An antibody Fv against a RelE/ParE family toxin

The surface this Fv covered ran from a helix across neighbouring strands and loops, mixing hydrophobic side chains with acidic ones. It belongs to a bacterial RelE/ParE family toxin from a type II toxin-antitoxin system. Nothing was measured: the structures and binding effects were all computed.

Target sequence: MKIDAGPGKRLQKKLVQIDAAERLEDLRAPPGNHLEKLSGDRAGQYSIRINDQWRICFQWRASDAFEVEITDYH

Starting Fv: VH: EVQLQESGPGLVQPSQSLSITCTVSGFSLTKYAFHWVRQSPGKGLEWLGVISDAGGTLYNAAFISRLSISKDNSKSQVFFKMNSLQTNDTAIYFCVRSESLLIGKFYWGQGTLVTVSA VL: DVLMTQTPLSLPVSLGDQASISCRSSQTVYFKKVKSALEWYLQKPGQSPKLLIYKATNRESGVPDRFSGSGSGTDFTLKISRVEAADLGVYYCFQSLFFPKTFGGGTKLEIK

Predicted structure:
Amino acid sequence: MKIDAGPGKRLQKKLVQIDAAERLEDLRAPPGNHLEKLSGDRAGQYSIRINDQWRICFQWRASDAFEVEITDYH
Amino acid sequence: EVQLQESGPGLVQPSQSLSITCTVSGFSLTKYAFHWVRQSPGKGLEWLGVISDAGGTLYNAAFISRLSISKDNSKSQVFFKMNSLQTNDTAIYFCVRSESLLIGKFYWGQGTLVTVSA
Amino acid sequence: DVLMTQTPLSLPVSLGDQASISCRSSQTVYFKKVKSALEWYLQKPGQSPKLLIYKATNRESGVPDRFSGSGSGTDFTLKISRVEAADLGVYYCFQSLFFPKTFGGGTKLEIK
């Protein structure tokens, strides 16, 4: 299992993508984001992938992201 | 009401392992992330790693080869283990709570002093 | 790692003075939708750090309004408009956005 050990350039790249998105569908590109609507405990949230272990979760309202956080793939 | 209490050995000899238990009261472990931070005169405050509410771990690369964080939700305990201690590992070790891995807003335990000396 | 540089290291004051503490990060700790992940903590003698300011400018509940945070990007400031005895101790800035999370080296606020 790979763990990001550096200053988080992959995290920074994904945060830039979230900042730039005007519509939720903008986050389907690049395909490596694996944009996903979450269920269960995180119903109402979406995620994009950082790596095999970690993802960014957020709520999407109107044209903007809210409650941005990092969580693991459990 | 909400408390994080670290319990450690106080004194450790060089090359030995350090184990610290953080006992949590006033809230459920399953809603928060728990970090370990240490404070030493030479290096100040150092973030060591975190265990998420779901149990995933992320470590500071400088410590990843010798550090392990785990928890037992049913006992309301978070565990810290670090191998191969040397004298420069002498520090106060803190158990720290956050609501998010990305945002701090840390709530700190009292800390426990660990001295590494022959 | 993101380096957090605090100045000054020591700040002697008289009670009632204004105090100003600077923190600079080696890369931006700000994103539009995350905002600044920059925090200020006070560690009083013999105590654990306590949160004062989060997201660069927001006071934590119970923190007096004589504390104010400002700045964005890489340059951040904590100001105390009228220092009281309860404000003495070491102030740390902290970035939580990138891993490893990192602290500034501290600024000791003390009576001259």
């Amino acid at each position: 299992m790979k763990i990001d050990a550096g200053p988080g350039k992959r995290l920074q790249k994904k945060l830039v993508q979230i900042d730039a998105a005007e519509r939720l569908e903008d986050l389907r590109a690049p395909p490596g984001n694996h944009l996903e609507k979450l269920s269960g405990d995180r119903a109402g949230q979406y995620s994009i992938r950082i790596n095999d272990q970690w993802r960014i979760c957020f709520q999407w309202r109107a044209s903007d992201a809210f409650e941005v956080e990092i969580t693991d793939y459990h | 009401e909400v408390q994080l209490q670290e319990s450690g050995p106080g004194l450790v000899q060089p090359s030995q392992s350090l184990s610290i238990t953080c006992t949590v009261s006033g809230f459920s472990l399953t809603k928060y992330a728990f970090h370990w931070v240490r404070q030493s005169p030479g290096k100040g405050l150092e973030w060591l790693g975190v265990i998420s509410d779901a149990g995933g771990t992320l470590y500071n690369a400088a410590f990843i080869s010798r550090l392990s964080i785990s928890k037992d939700n049913s006992k309301s305990q978070v565990f810290f283990k670090m191998n191969s201690l040397q004298t420069n590992d002498t520090a106060i070790y803190f158990c720290v709570r956050s609501e998010s891995l990305l945002i701090g807003k840390f709530y700190w335990g009292q800390g426990t002093l660990v001295t590494v000396s022959a | 790692d993101v380096l957090m540089t605090q100045t000054p290291l020591s700040l002697p004051v008289s009670l009632g003075d204004q105090a100003s503490i600077s923190c600079r990060s080696s890369q931006t700790v700000y994103f539009k939708k995350v905002k600044s992940a920059l925090e200020w903590y006070l560690q009083k003698p013999g105590q654990s750090p306590k949160l004062l300011i989060y997201k660069a400018t927001n006071r934590e509940s119970g923190v007096p309004d004589r504390f104010s945070g400002s700045g964005s990007g890489t340059d951040f400031t904590l100001k105390i408009s009228r220092v009281e005895a309860a404000d003495l101790g070491v102030y740390y800035c902290f970035q939580s956005l990138f891993f490893p999370k990192t602290f500034g080296g501290g600024t000791k606020l003390e009576i001259k």

Binder residues carry H: or L: for the heavy or light chain, and target residues have no prefix. Numbering is sequential along each chain.

In the starting model, CDR-L1 lay against the helix at L15, V16 and D19, CDR-H3 covered W54 and V68 to I70, CDR-L3 touched Q12, L15 and I70, and CDR-H2 reached D72.

The first mutant, H:E99V, replaced a CDR-H3 glutamate that had no lasting contact with the target. The change seemed to do little to predicted binding and was not kept. The valine also made no stable contact, and a new hydrogen bond from neighbouring H:S100 to E69 brought no evident benefit.

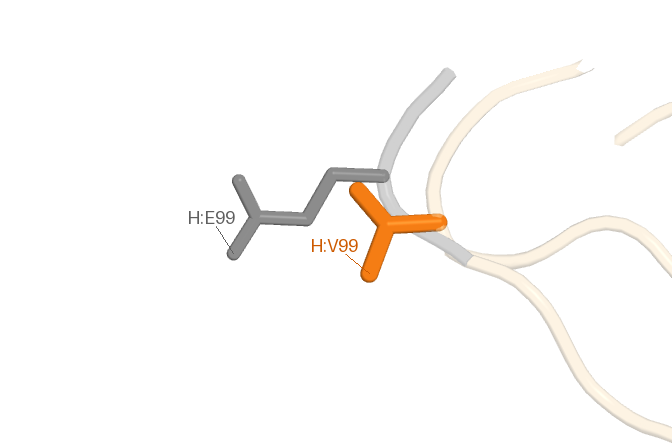
H:E99V, with the old side chain gray and the new one orange; target residues, blue in these close-ups, are too distant to appear here. In every panel, a dashed line is a polar contact in that particular model; only those that persist from model to model count as bonds in the text.

H:G55S added a small side chain where CDR-H2 grazed D72 and H74. The takeaway was that predicted binding held steady, so the glycine stayed. The serine only brushed D72, apparently fitting without adding anything useful.

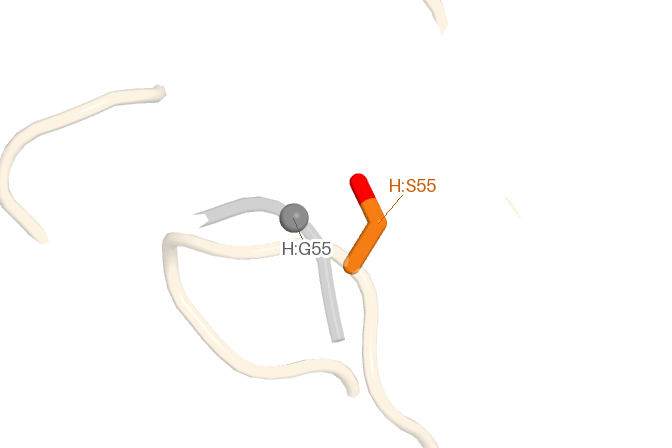
H:G55S, with no target residue near enough to draw.

H:S100N lengthened a CDR-H3 residue that just reached E69. This mutant was predicted to perform much like the starting design and was set aside. The asparagine rested against E69, but that closer contact seemed to be worth little.

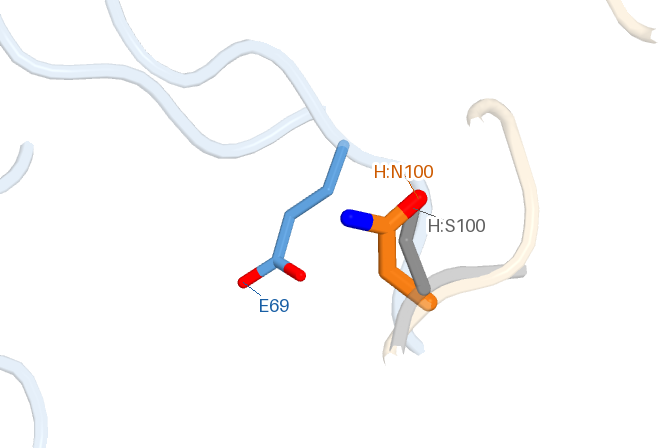
H:S100N beside target E69.

H:L101K+L:F98T changed a leucine lying on W54 and I70 and a phenylalanine lying on Q12. Predicted binding deteriorated sharply against the starting design, and the Fv could not be placed reliably on the target. Burying a charge on hydrophobic side chains and removing an aromatic ring could each be costly, but their effects could not be separated.

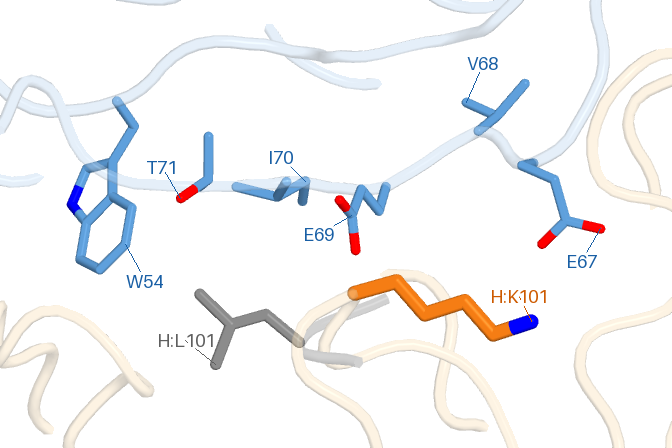
H:L101K laid onto the earlier pose, near target W54, E69 and I70.

L:V34I slightly enlarged a CDR-L1 valine that sat against V68. The predicted outcome was a gain of affinity, making this the best design so far. The isoleucine kept V68 and also reached L15, probably filling hydrophobic space between them.

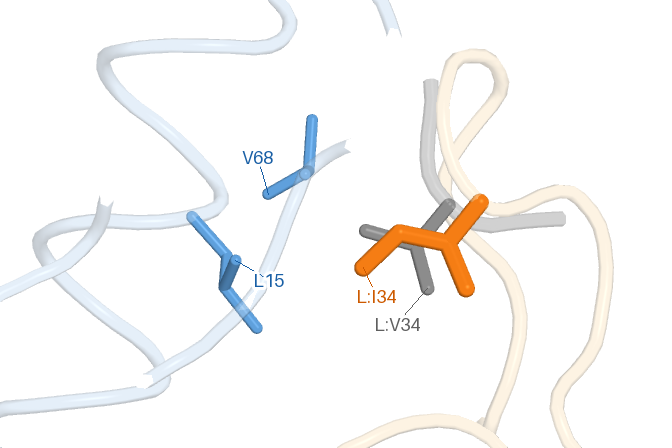
L:V34I with target L15 and V68.

On that background, L:A37F put a ring where alanine had made no sustained contact. Modelled binding went up, and the mutation was carried forward. The phenylalanine settled on L15, plausibly extending the hydrophobic cover of the helix. The loop's other contacts shifted too: L:I34 gained I18 and a backbone hydrogen bond to D19, while L:K33 traded its bond to the D19 backbone for one to the S63 backbone and left I18.

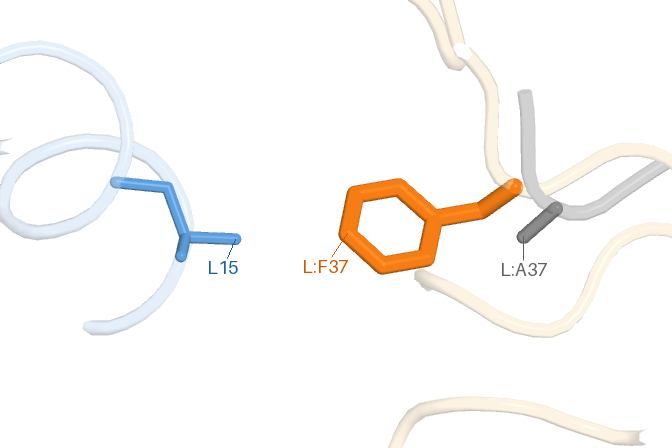
L:A37F with target L15.

H:L101I+L:L97F altered the leucine on W54 and I70 together with a CDR-L3 leucine that now touched L11. The pair seemed to hurt predicted binding badly and was dropped. No trustworthy pose emerged, so contacts could not explain the loss. Both replacements were hydrophobic, which suggested that shape mattered at one or both sites.

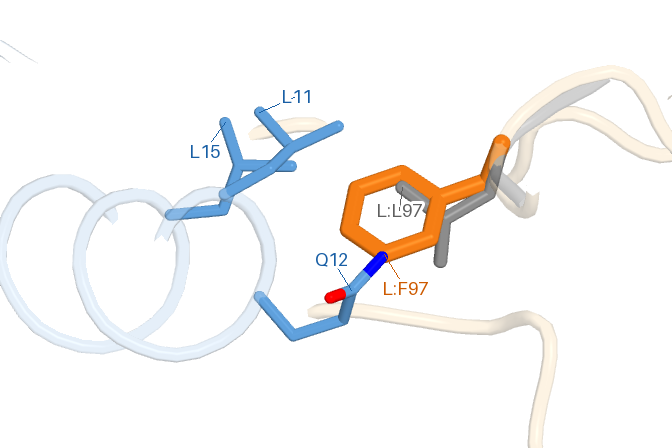
L:L97F laid onto the earlier pose, near target L11, Q12 and L15.

H:S52G removed the hydroxyl that hydrogen-bonded to D72. Here predicted binding deteriorated, and the serine was retained. Glycine made no lasting contact, so the likely cost was the loss of a donor for the carboxylate.

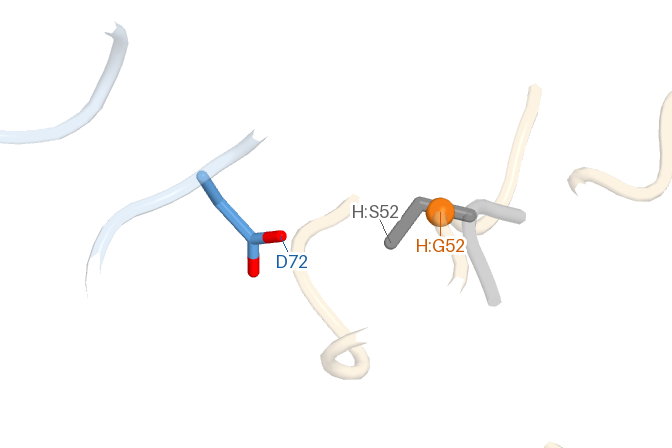
H:S52G with target D72.

H:L58P+L:F37W replaced a leucine covering G6, P7 and W54, along with the newly placed ring on L15. In the prediction, this mutant underperformed the best design so far. Proline kept G6 and W54 but lost P7, while tryptophan lay on V68 and left L15 to L:L97. Either the constrained backbone or the bulkier ring could have been responsible.

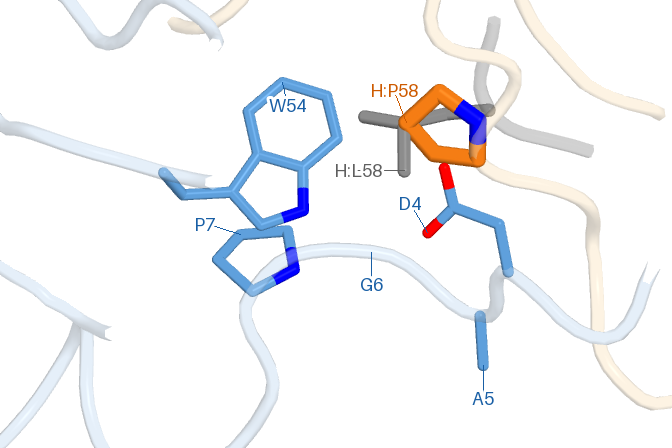
H:L58P near target G6, P7 and W54.

L:F31G removed the CDR-L1 ring that lay across L15, V16 and D19. Computed binding went down steeply, and the phenylalanine stayed. Glycine held nothing, and L:F37 also lost L15, although L:L97 picked it up. The ring probably both covered the helix and supported its own loop.

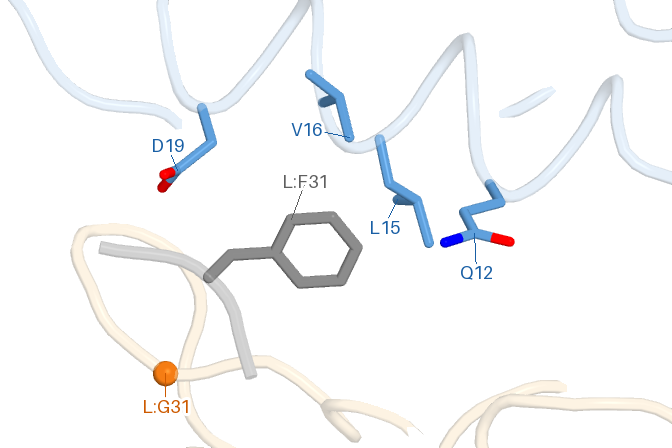
L:F31G with target Q12, L15, V16 and D19.

H:S52L exchanged the serine bonded to D72 for a larger, hydrophobic residue. The predicted result was a loss of affinity, and it was rejected. Leucine reached W54 and CDR-H3 gained hydrogen bonds to E69, but D72 lost its bonds to both the serine and the H:G56 backbone, and the salt bridge from L:K33 to D64 disappeared. Taken with the glycine mutant, this pointed to a need for a small hydrogen-bond donor.

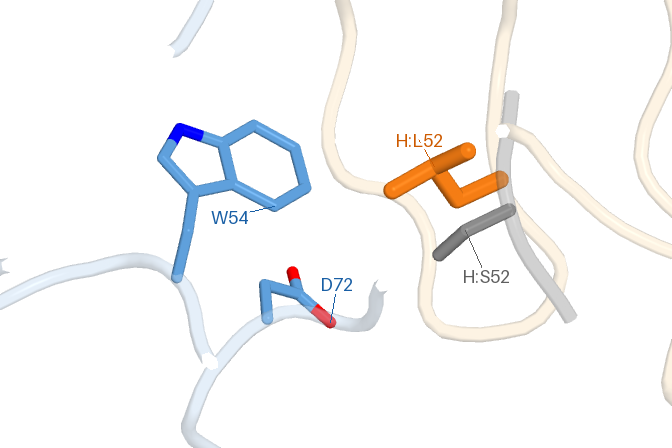
H:S52L with target W54 and D72.

H:T57M lengthened a CDR-H2 residue that skimmed W54. It appeared to make little difference to modelled binding and was not adopted. Methionine likewise only skimmed W54, as might be expected at the rim of an interface.

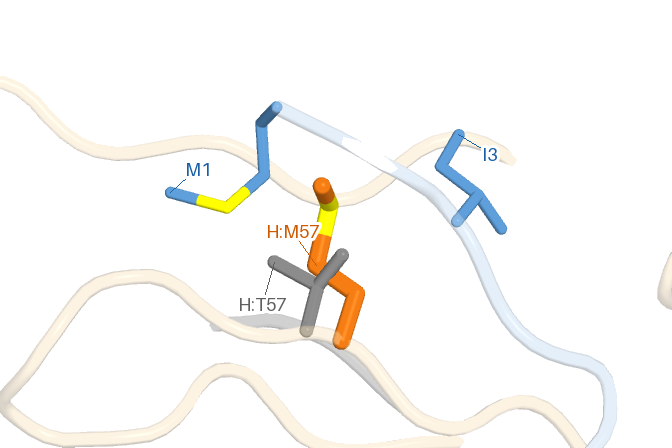
H:T57M near target M1 and I3.

L:F99L shrank the CDR-L3 residue resting on P7 and I70. The upshot was much weaker predicted binding, so the ring was kept. Leucine lost those partners and merely brushed G8, while H:L58 let go of G6 and H:I64 met K2. Hydrophobicity alone seemed insufficient without the reach and flat face of phenylalanine.

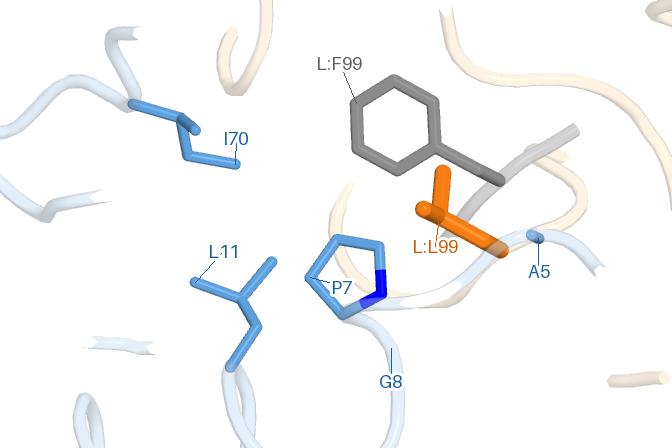
L:F99L near target P7, G8, L11 and I70.

H:T57L+L:I34F changed the threonine beside W54 and the isoleucine on L15, I18 and D19. This mutant was predicted to outperform the best design so far and took its place. The phenylalanine spanned L15, I18, A65 and V68, whereas the leucine only grazed K2, D4, Q53 and W54. L:K33 lost its salt bridge to D64 but gained packing on W60 and A65 and a hydrogen bond to the D19 backbone. Fuller packing by the ring was a plausible explanation, though neither mutation was tested alone.

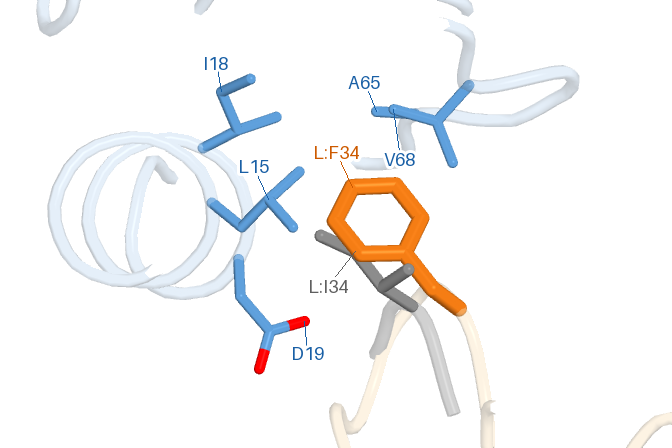
L:I34F with target L15, I18, D19, A65 and V68.

H:G55L put a bulky side chain on the glycine at the edge of D72. Against the best design so far, predicted binding deteriorated greatly, and the mutation was discarded. The leucine lay on P7, L11 and I70, a different patch, while H:S52 and H:G56 lost their hydrogen bonds to D72 and H:L58 lost P7. Since serine had been tolerated here, it was probably bulk that displaced the loop.

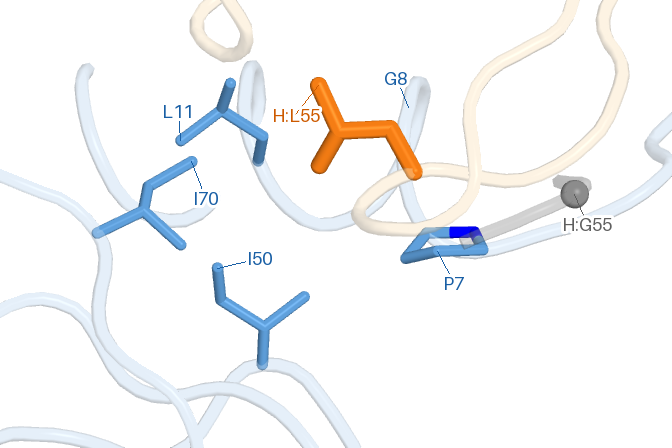
H:G55L, with the old binder laid onto the new pose, near target P7, L11 and I70.

The best design overall carried H:T57L+L:V34F+L:A37F relative to the start. It was predicted to bind far better than the starting Fv, with moderate confidence in the modelled interface.

Final Fv: VH: EVQLQESGPGLVQPSQSLSITCTVSGFSLTKYAFHWVRQSPGKGLEWLGVISDAGGLLYNAAFISRLSISKDNSKSQVFFKMNSLQTNDTAIYFCVRSESLLIGKFYWGQGTLVTVSA VL: DVLMTQTPLSLPVSLGDQASISCRSSQTVYFKKFKSFLEWYLQKPGQSPKLLIYKATNRESGVPDRFSGSGSGTDFTLKISRVEAADLGVYYCFQSLFFPKTFGGGTKLEIK

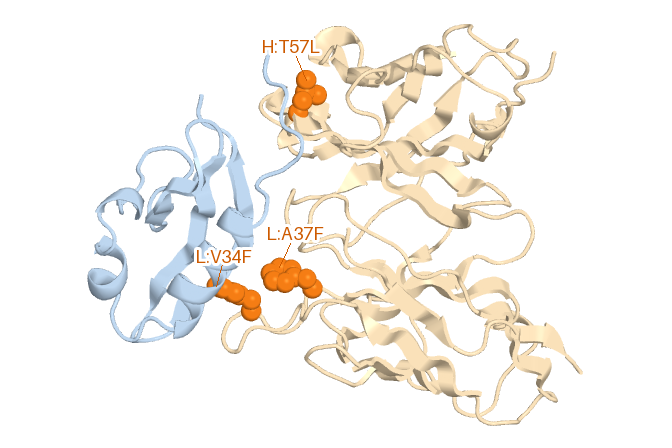
The final complex, with the target pale blue, the binder pale orange and the side chains that differ from the start as orange spheres.

Around the target's helix, the predictions favored aromatic side chains: L:F31 across L15, V16 and D19, and L:F99 between P7, L11 and I70. They also favored a hydrophobic residue larger than valine at L:34, bridging L15 and V68. Phenylalanine at L:37 helped when introduced, although it had no stable target contact in the final model. At D72 they favored a small donor, H:S52, supported by the H:G56 backbone and with only a small residue at H:55.

The leucines at H:58, H:101 and L:97 seemed best left alone, though each was changed only as part of a pair. Single substitutions at the fringe positions H:57, H:99 and H:100 offered little. What the predictions argued against most clearly was removing the rings at L:31 or L:99, crowding H:55, and giving up the hydrogen bonds to D72, even in exchange for new hydrophobic contact.